Interviewer: The target is a DRTGG domain-containing protein from an Armatimonadota bacterium: MRWSDLVAALDATEAVSAPDFEFENCAAADLLSDILGTDKEDFVILTGQASPQAIRTAIAVGALGMVVVRGKHLPAETIALAENHGVPLAVTRLRMFETCVTAGEHLWTSPSIKS

The starting binder is a nanobody: EVQLVESGGGLVQPGGSLRLSCAASGRISSLGIMGWYRQAPGKGRELVAGILTGDGLTGYADSVKGRFTISRDNAKNTLYLQMNSLRPEDTAVYYCAFKEFERRGGKRERYEYWGQGTLVTVSS

Computed backbone of the complex, before any changes:
């Protein structure tokens, strides 16, 4: 799935844009600790977290991009950190469930979560 | 260059405990993750636990959650894995790893550093 397709499907607004890319998985969590426990490759994070810590987590786990749900306001520090490290960052007004269903319709949810 | 050396593996009975250590040398950046991975005979390597090098947030694989605890002593540059309530299926070679990303020329470069592994055998 392409990042641009996900952004369009979620009616998302890009706070930090990047050249388009393909990804294979999503990791959905409101607890950043659950993302650290996943063993996924080539994934985008779906989260309710808008803090700079969420960006540091994305960097550390090698996420390809991040989508913040529920239309949350992104602090300037969060946007700046994502820009400085080249982390694609978007916001959707959808809640977590609808975001996951929409992403899953295009990806069929990652099998690696179950292995 | 980062070097990682594991220790603390051994033979232990089911229900027993072990503590693994990973001594790190070199600079550990604050934008990475240290973790424990394991590889059982005939299986692929899997994540056990991770800790962010910046703020110390931890995460665990579902198979070990509640039984294993990852921790880091920054002063000693050492990563630990406390393994309790060990089961025969925990038998594996355990690896310490440090992973970080660096942006170069518009691409994200992944750097991985791995230890040699330490064997844990859980058997009666």
């Amino acid at each position: 799935m392409r990042w641009s397709d996900l952004v369009a499907a979620l009616d998302a607004t890009e706070a930090v844009s990047a050249p388009d890319f393909e990804f294979e998985n999503c990791a959905a969590a409101d607890l950043l600790s659950d993302i650290l426990g996943t063993d996924k490759e080539d994934f985008v994070i779906l989260t309710g977290q808008a803090s700079p810590q969420a960006i540091r987590t994305a960097i550390a786990v090698g996420a390809l991009g991040m989508v913040v749900v529920r239309g949350k306001h992104l602090p300037a520090e969060t946007i700046a950190l994502a820009e400085n490290h080249g982390v694609p960052l978007a916001v959707t007004r959808l809640r977590m469930f609808e975001t996951c269903v929409t992403a899953g319709e295009h990806l069929w949810t990652s099998p690696s979560i179950k292995s | 260059e980062v070097q990682l050396v594991e220790s603390g593996g051994g033979l232990v009975q089911p229900g027993g405990s072990l503590r693994l250590s990973c001594a790190a040398s070199g600079r550990i950046s604050s934008l990475g993750i240290m973790g424990w991975y394991r590889q059982a005979p005939g299986k692929g390597r899997e994540l056990v636990a991770g800790i962010l090098t910046g703020d110390g947030l931890t995460g665990y694989a579902d198979s070990v959650k509640g039984r294993f605890t990852i921790s880091r002593d920054n002063a000693k540059n050492t990563l630990y894995l406390q393994m309790n309530s060990l089961r025969p299926e925990d038998t594996a070679v355990y690896y310490c790893a440090f992973k970080e990303f660096e942006r170069r020329g518009g691409k994200r470069e992944r750097y991985e550093y791995w230890g040699q592994g330490t064997l844990v055998t859980v058997s009666s």

Where do they meet?

Designer: On a patch of target helices and loops. Numbering each chain sequentially, the binder's CDR2 lies against target L32, L36 and Q53, CDR1 reaches A60, and CDR3 meets V61, G62 and G86. Binder K65 and R110 form salt bridges with target D34 and E41. Structures and effects alike come from comparing computed models, with nothing measured. Each trial mutates the parent, meaning the best binder so far.

Interviewer: How would L52W, in CDR2, change the interaction?

Designer: It is predicted to weaken it greatly. The leucine rests against target L36, and with tryptophan the model cannot place the binder reliably. The large ring probably lacks room.

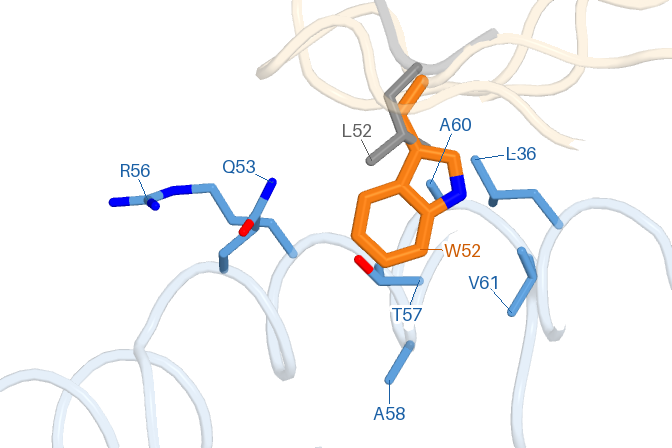
L52W laid onto the parent's pose near target L36, T57 and A60, with the old side chain gray, the new one orange and target residues blue. These views use one predicted model apiece and draw its polar contacts as dashes; some don't hold up in repeat predictions, and the text doesn't count them.

Interviewer: Up, down or flat: binding after L52M with G59M?

Designer: Far down, in the prediction. Binder G59, also in CDR2, skims target S33, L36 and G37. With both methionines the binder's placement becomes uncertain, and either could be responsible.

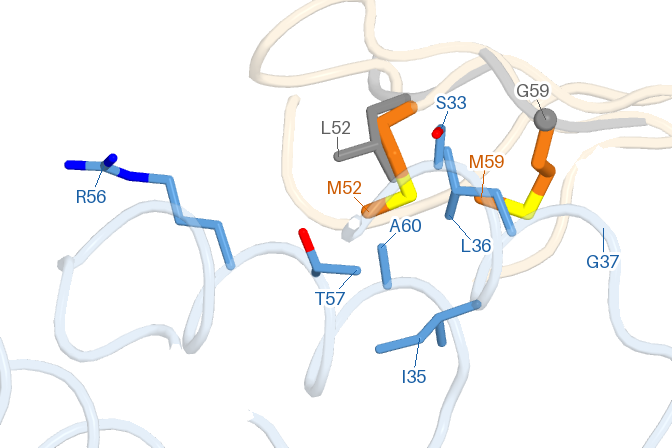
L52M and G59M laid onto the parent's pose near target S33, L36 and G37.

Interviewer: Rate L31Q, in CDR1.

Designer: Most likely harmful. The leucine lightly touches target R56, I59, A60 and H85. Polar glutamine may suit that partly greasy spot less well, but it yields no dependable structure to inspect.

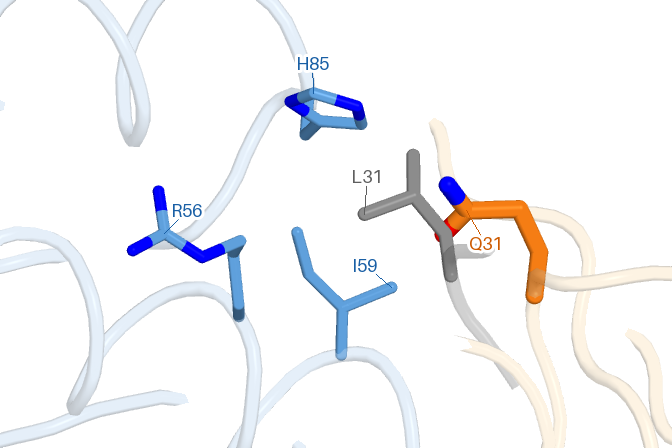
L31Q beside target R56, I59 and H85.

Interviewer: My colleague thinks G54S with F101H binds more poorly than the parent. True?

Designer: No, it is predicted to bind more strongly, and becomes the parent. In CDR2, serine adds a light touch on target R56 where glycine had no steady contact. In CDR3, phenylalanine lay against target V61 and G62, while histidine keeps G62 and hydrogen-bonds to the backbone of I59. A polar ring plausibly suits exposed backbone, though neither mutation is tested alone.

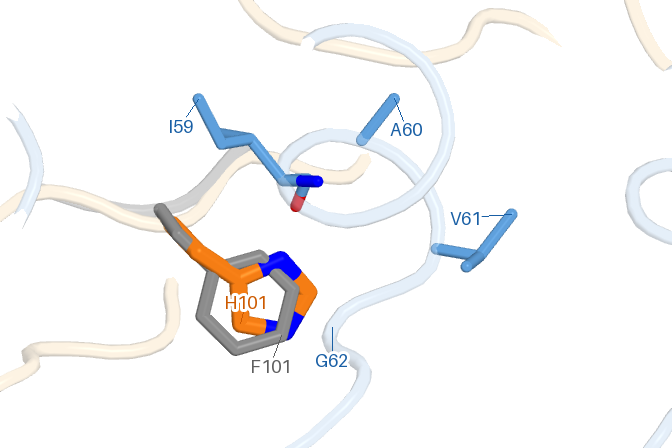
F101H beside target I59, A60, V61 and G62.

Interviewer: What would T58S, in CDR2, do to the interaction?

Designer: It is expected to strengthen it, so it carries forward. Serine lacks threonine's methyl group, but both merely graze target S33 and L36. The contacts don't explain the gain.

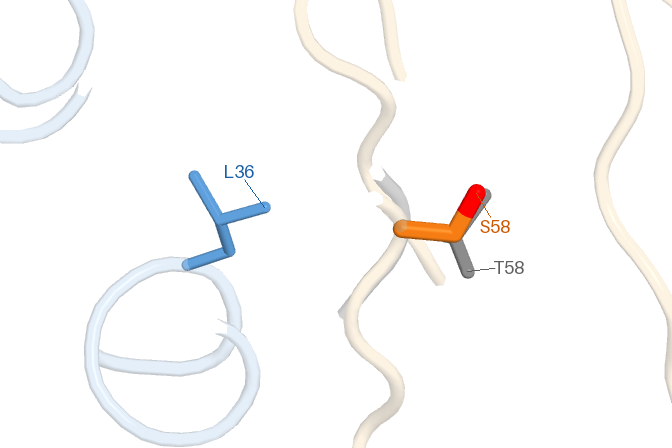
T58S beside target L36.

Interviewer: Up, down or flat after G32M, in CDR1?

Designer: Down, by prediction. Glycine brushes target A60, whereas methionine finds no lasting partner. A salt bridge the parent now has between binder D55 and target R56 also disappears.

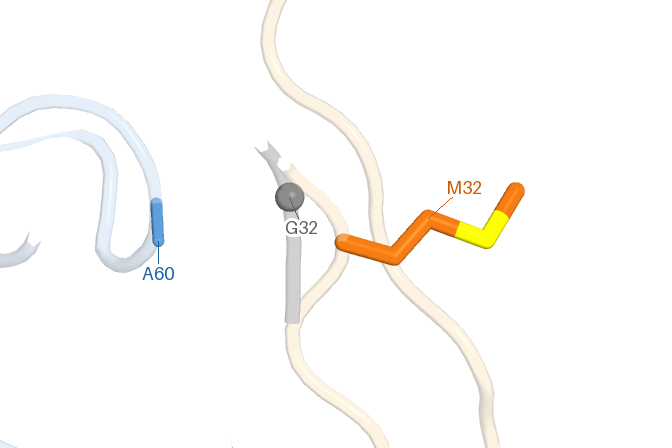
G32M beside target A60.

Interviewer: How do you rate L31E?

Designer: Harmful, most likely. In this parent the leucine nestles against target R56 and H85. Glutamate only grazes H85 and forms no salt bridge with R56. Binder R108 gains a hydrogen bond to target A63's backbone, but binder L52, D55 and R103 lose their links to target T57, R56 and G86, respectively.

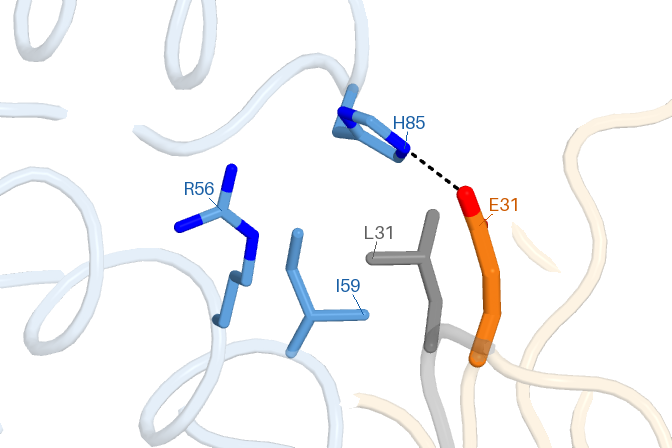
L31E beside target R56, I59 and H85.

Interviewer: Is my colleague right that L52S binds more poorly?

Designer: Yes, according to the model. Leucine now touches both target L36 and T57, and serine holds neither. Binder L57 also leaves target Q53. Serine seems too small and polar to fill the space.

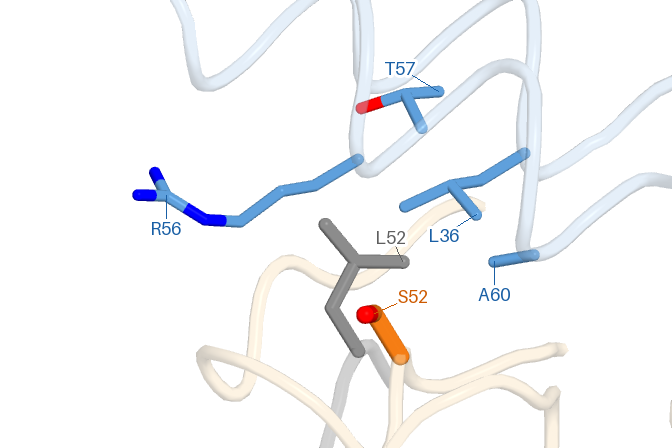
L52S among target L36, R56, T57 and A60.

Interviewer: How would G32T change things?

Designer: It is predicted to weaken binding greatly. Threonine loses the light touch on target A60. Binder L52 comes away from target L36 and T57, and binder L57 trades target Q53 for S33. As with methionine, a side chain here seems to disturb neighboring CDR2.

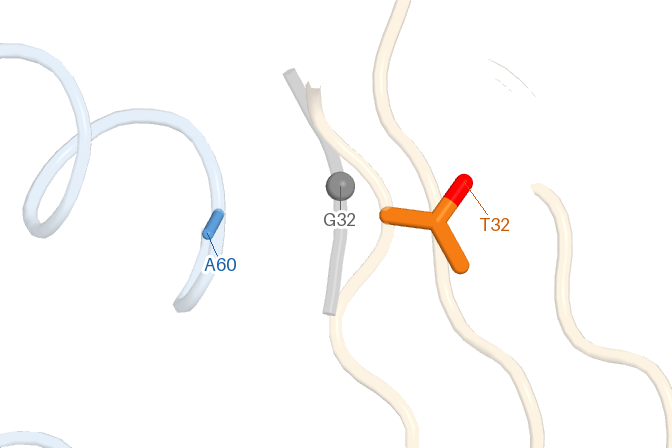
G32T beside target A60.

Interviewer: Up, down or flat with L31W?

Designer: Down, as modelled. Tryptophan keeps target H85 and leans on I59, but gives up R56, which also loses its salt bridge with binder D55. Since polar and aromatic replacements both fall short, leucine's shape probably matters along with its greasiness.

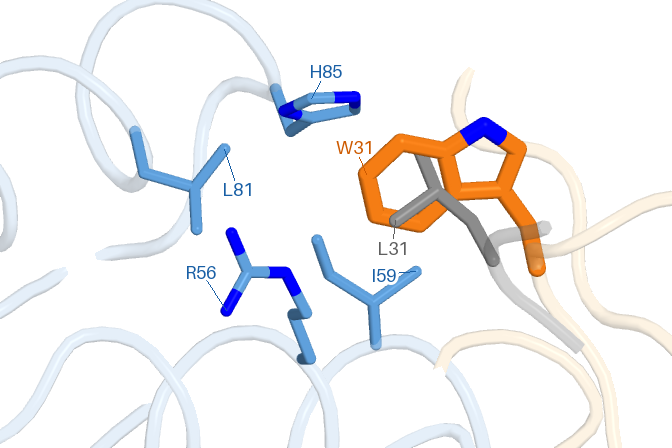
L31W among target R56, I59, L81 and H85.

Interviewer: Rate L52Y.

Designer: Very harmful, the prediction says. Leucine's fit against target L36 and T57 gives way to a complex the model cannot settle. Together with tryptophan and serine, that suggests a space suited to a medium aliphatic side chain.

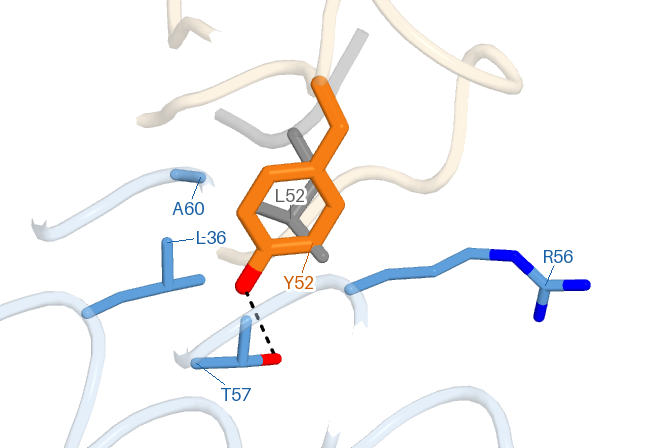
L52Y among target L36, R56, T57 and A60.

Interviewer: My colleague expects D55A, in CDR2, to bind more poorly. Do you agree?

Designer: Yes, predicted binding is far weaker. Aspartate hydrogen-bonds to target Q53 and pairs with the positive charge of R56. Alanine can do neither and only skims Q53, which likely explains the drop.

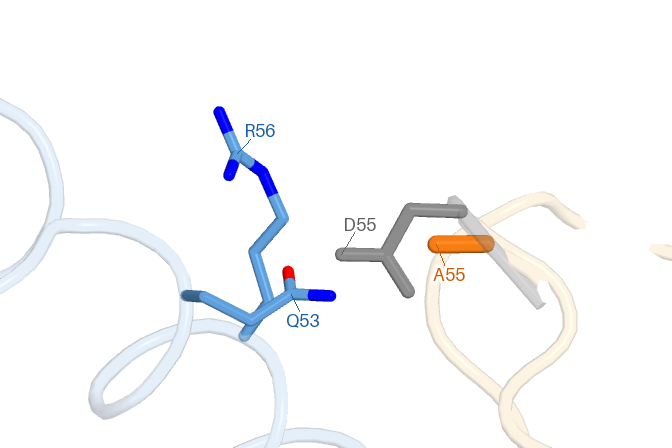
D55A beside target Q53 and R56.

Interviewer: How would S54L alter the interaction?

Designer: The model expects it to weaken. Leucine presses on target R56, which serine only brushed, but R56 loses its salt bridge with binder D55. Binder L52 also leaves target T57, and binder R103 loses its hydrogen bond to target G86. The added bulk may displace more useful contacts.

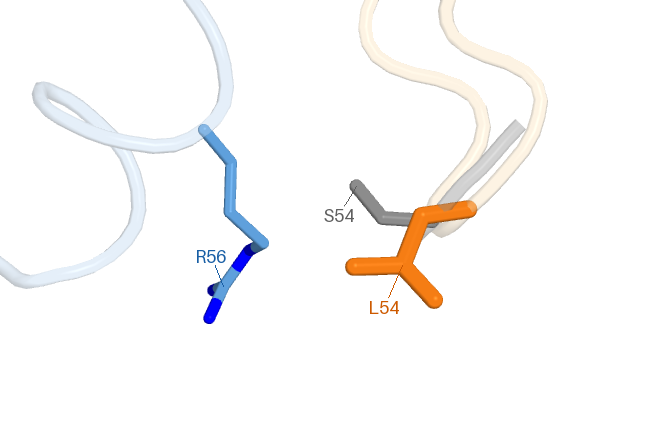
S54L beside target R56.

Interviewer: Up, down or flat after R103Y, in CDR3?

Designer: Up, in the prediction, making this the parent. Arginine hydrogen-bonded to the backbone of target L64 and G86. Tyrosine lies against I59, G86 and V87 and bonds to the backbone of A63, so it seems to serve both the greasy and polar parts of this spot. Binder L47 gains a backbone hydrogen bond to target D39, while binder L57 leaves target Q53.

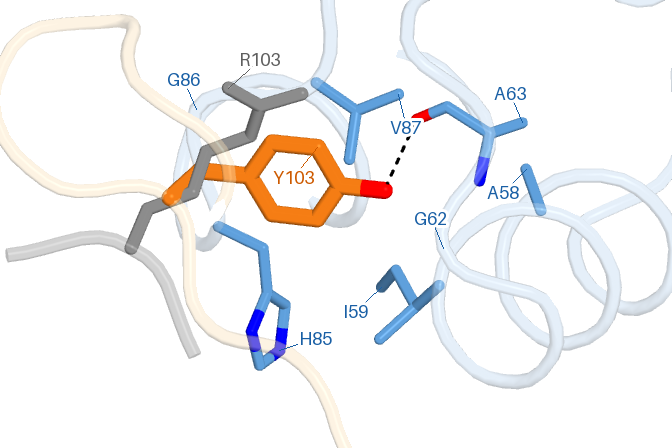
R103Y among target I59, A63, G86 and V87.

Interviewer: Your rating for G106V, in CDR3?

Designer: Most likely harmful. Glycine skims target A18 and P19, and valine settles against P19. Binder L57 regains target Q53, and binder Y103 adds target G62. These gains don't explain the decline, though the loop may need glycine's flexibility.

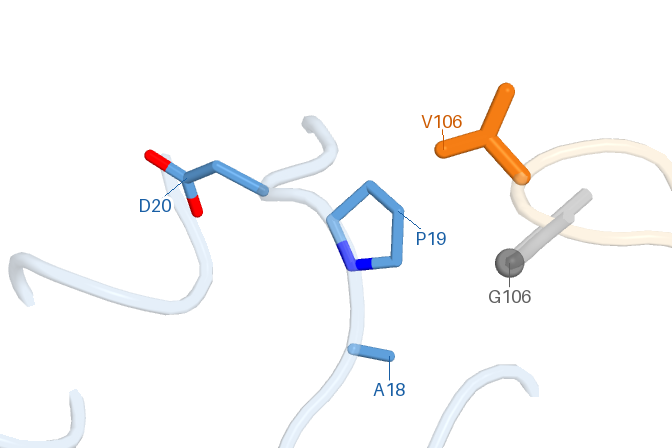
G106V beside target A18, P19 and D20.

Interviewer: Does G59Y with H101N bind more poorly, as my colleague thinks?

Designer: Yes, it is predicted to. Tyrosine firms up glycine's light contact with target L36 and G37. Asparagine keeps histidine's hydrogen bonds to the backbone of target I59 and A60, but loses the bond to G62 and the contact with V61. Despite new contacts for binder I33, D55 and L57, framework residues L47 and K65 let go of target D39 and D34. Neither mutation can be singled out.

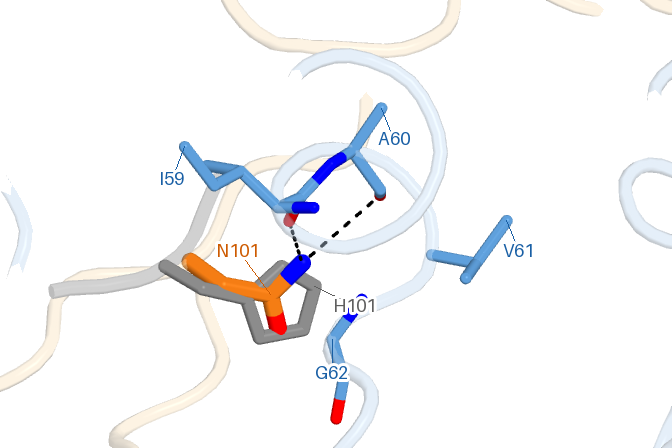
H101N beside target I59, A60, V61 and G62.

Interviewer: How would G105N, in CDR3, affect the interaction?

Designer: It likely wouldn't change predicted binding, and the parent stays. Glycine and asparagine both just brush target P19, so this position seems peripheral.

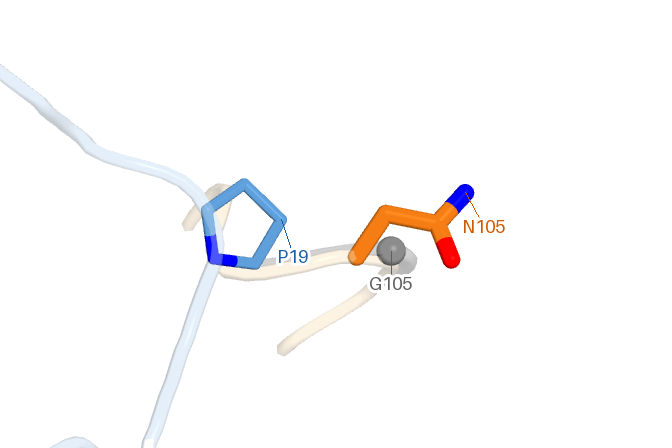
G105N beside target P19.

Interviewer: Up, down or flat for Y103A with G105F?

Designer: Sharply down, as computed. Alanine only grazes target H85 and G86, giving up tyrosine's contacts with I59 and V87 and its bond to A63. Phenylalanine sits more firmly on target P19, while binder L47 loses its hydrogen bond to target D39. Losing tyrosine is a plausible cause, but this trial doesn't isolate it.

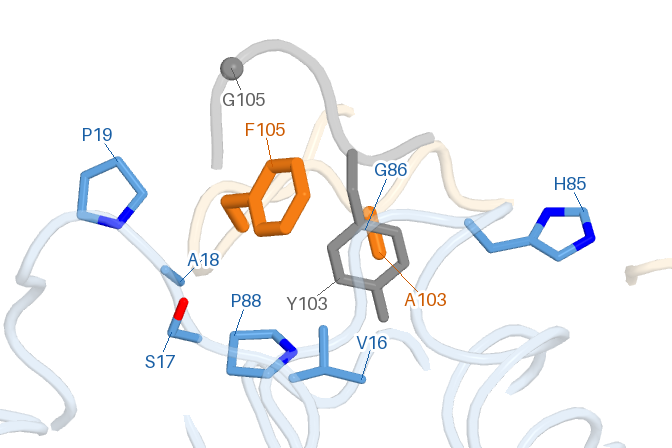
Y103A and G105F near target P19, H85 and G86.

Interviewer: Rate L57T, in CDR2.

Designer: Harmful, most likely. Leucine spans target L32 and L36, while the shorter threonine reaches only L36. Binder S54 gains a hydrogen bond to target Q53, and binder D55 rests against it, apparently without making up for the lost hydrophobic contact.

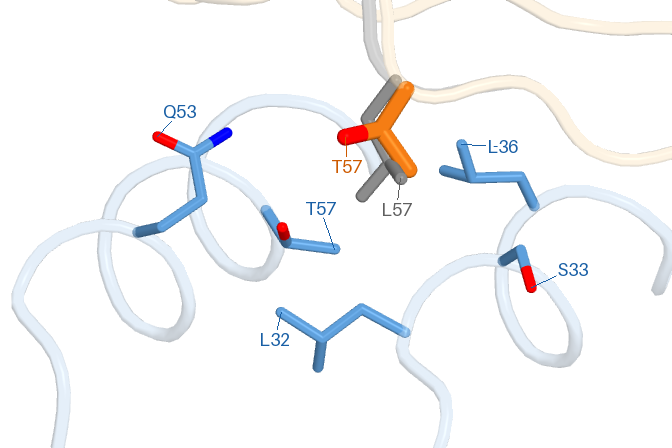
L57T among target L32, L36 and Q53.

Interviewer: Which design comes out best?

Designer: The one carrying G54S, T58S, F101H and R103Y. It has a confidently modelled interface and is predicted to bind far better than the start: EVQLVESGGGLVQPGGSLRLSCAASGRISSLGIMGWYRQAPGKGRELVAGILTSDGLSGYADSVKGRFTISRDNAKNTLYLQMNSLRPEDTAVYYCAFKEHEYRGGKRERYEYWGQGTLVTVSS

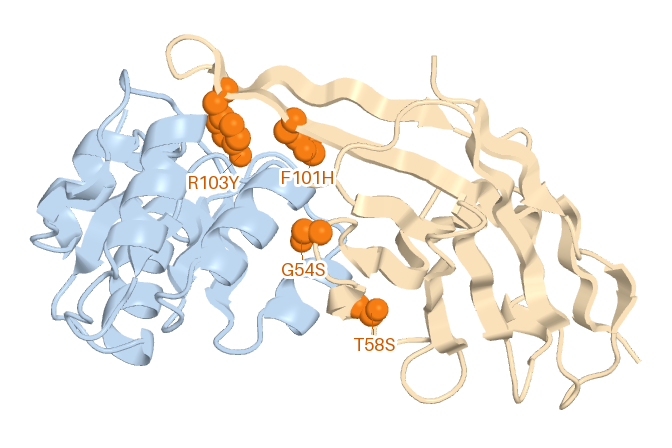
The final complex, with the target pale blue, the binder pale orange and side chains that differ from the start as orange spheres.

Interviewer: What does this target want from a binder?

Designer: The predictions favor medium aliphatic side chains on its helices: binder L52 against target L36 and T57, binder L57 against L32 and L36, and binder L31 against R56 and H85. They favor aspartate at binder 55, facing target Q53 and R56. In CDR3 they favor rings that also hydrogen-bond to backbone: Y103 at target I59, A63 and V87, and probably H101 along target I59 to G62.

Binder K65, R108 and R110 pair with target D34, D42 and E41, and binder I33 and L47 meet target A60 and D39, though no trial mutates them.

The predictions also favor keeping binder positions 32 and 106 as glycine, and 54 and 58 as serine. They weigh against aromatics or serine at 52, polar or bulky replacements at 31, and new contacts that come at the expense of established ones.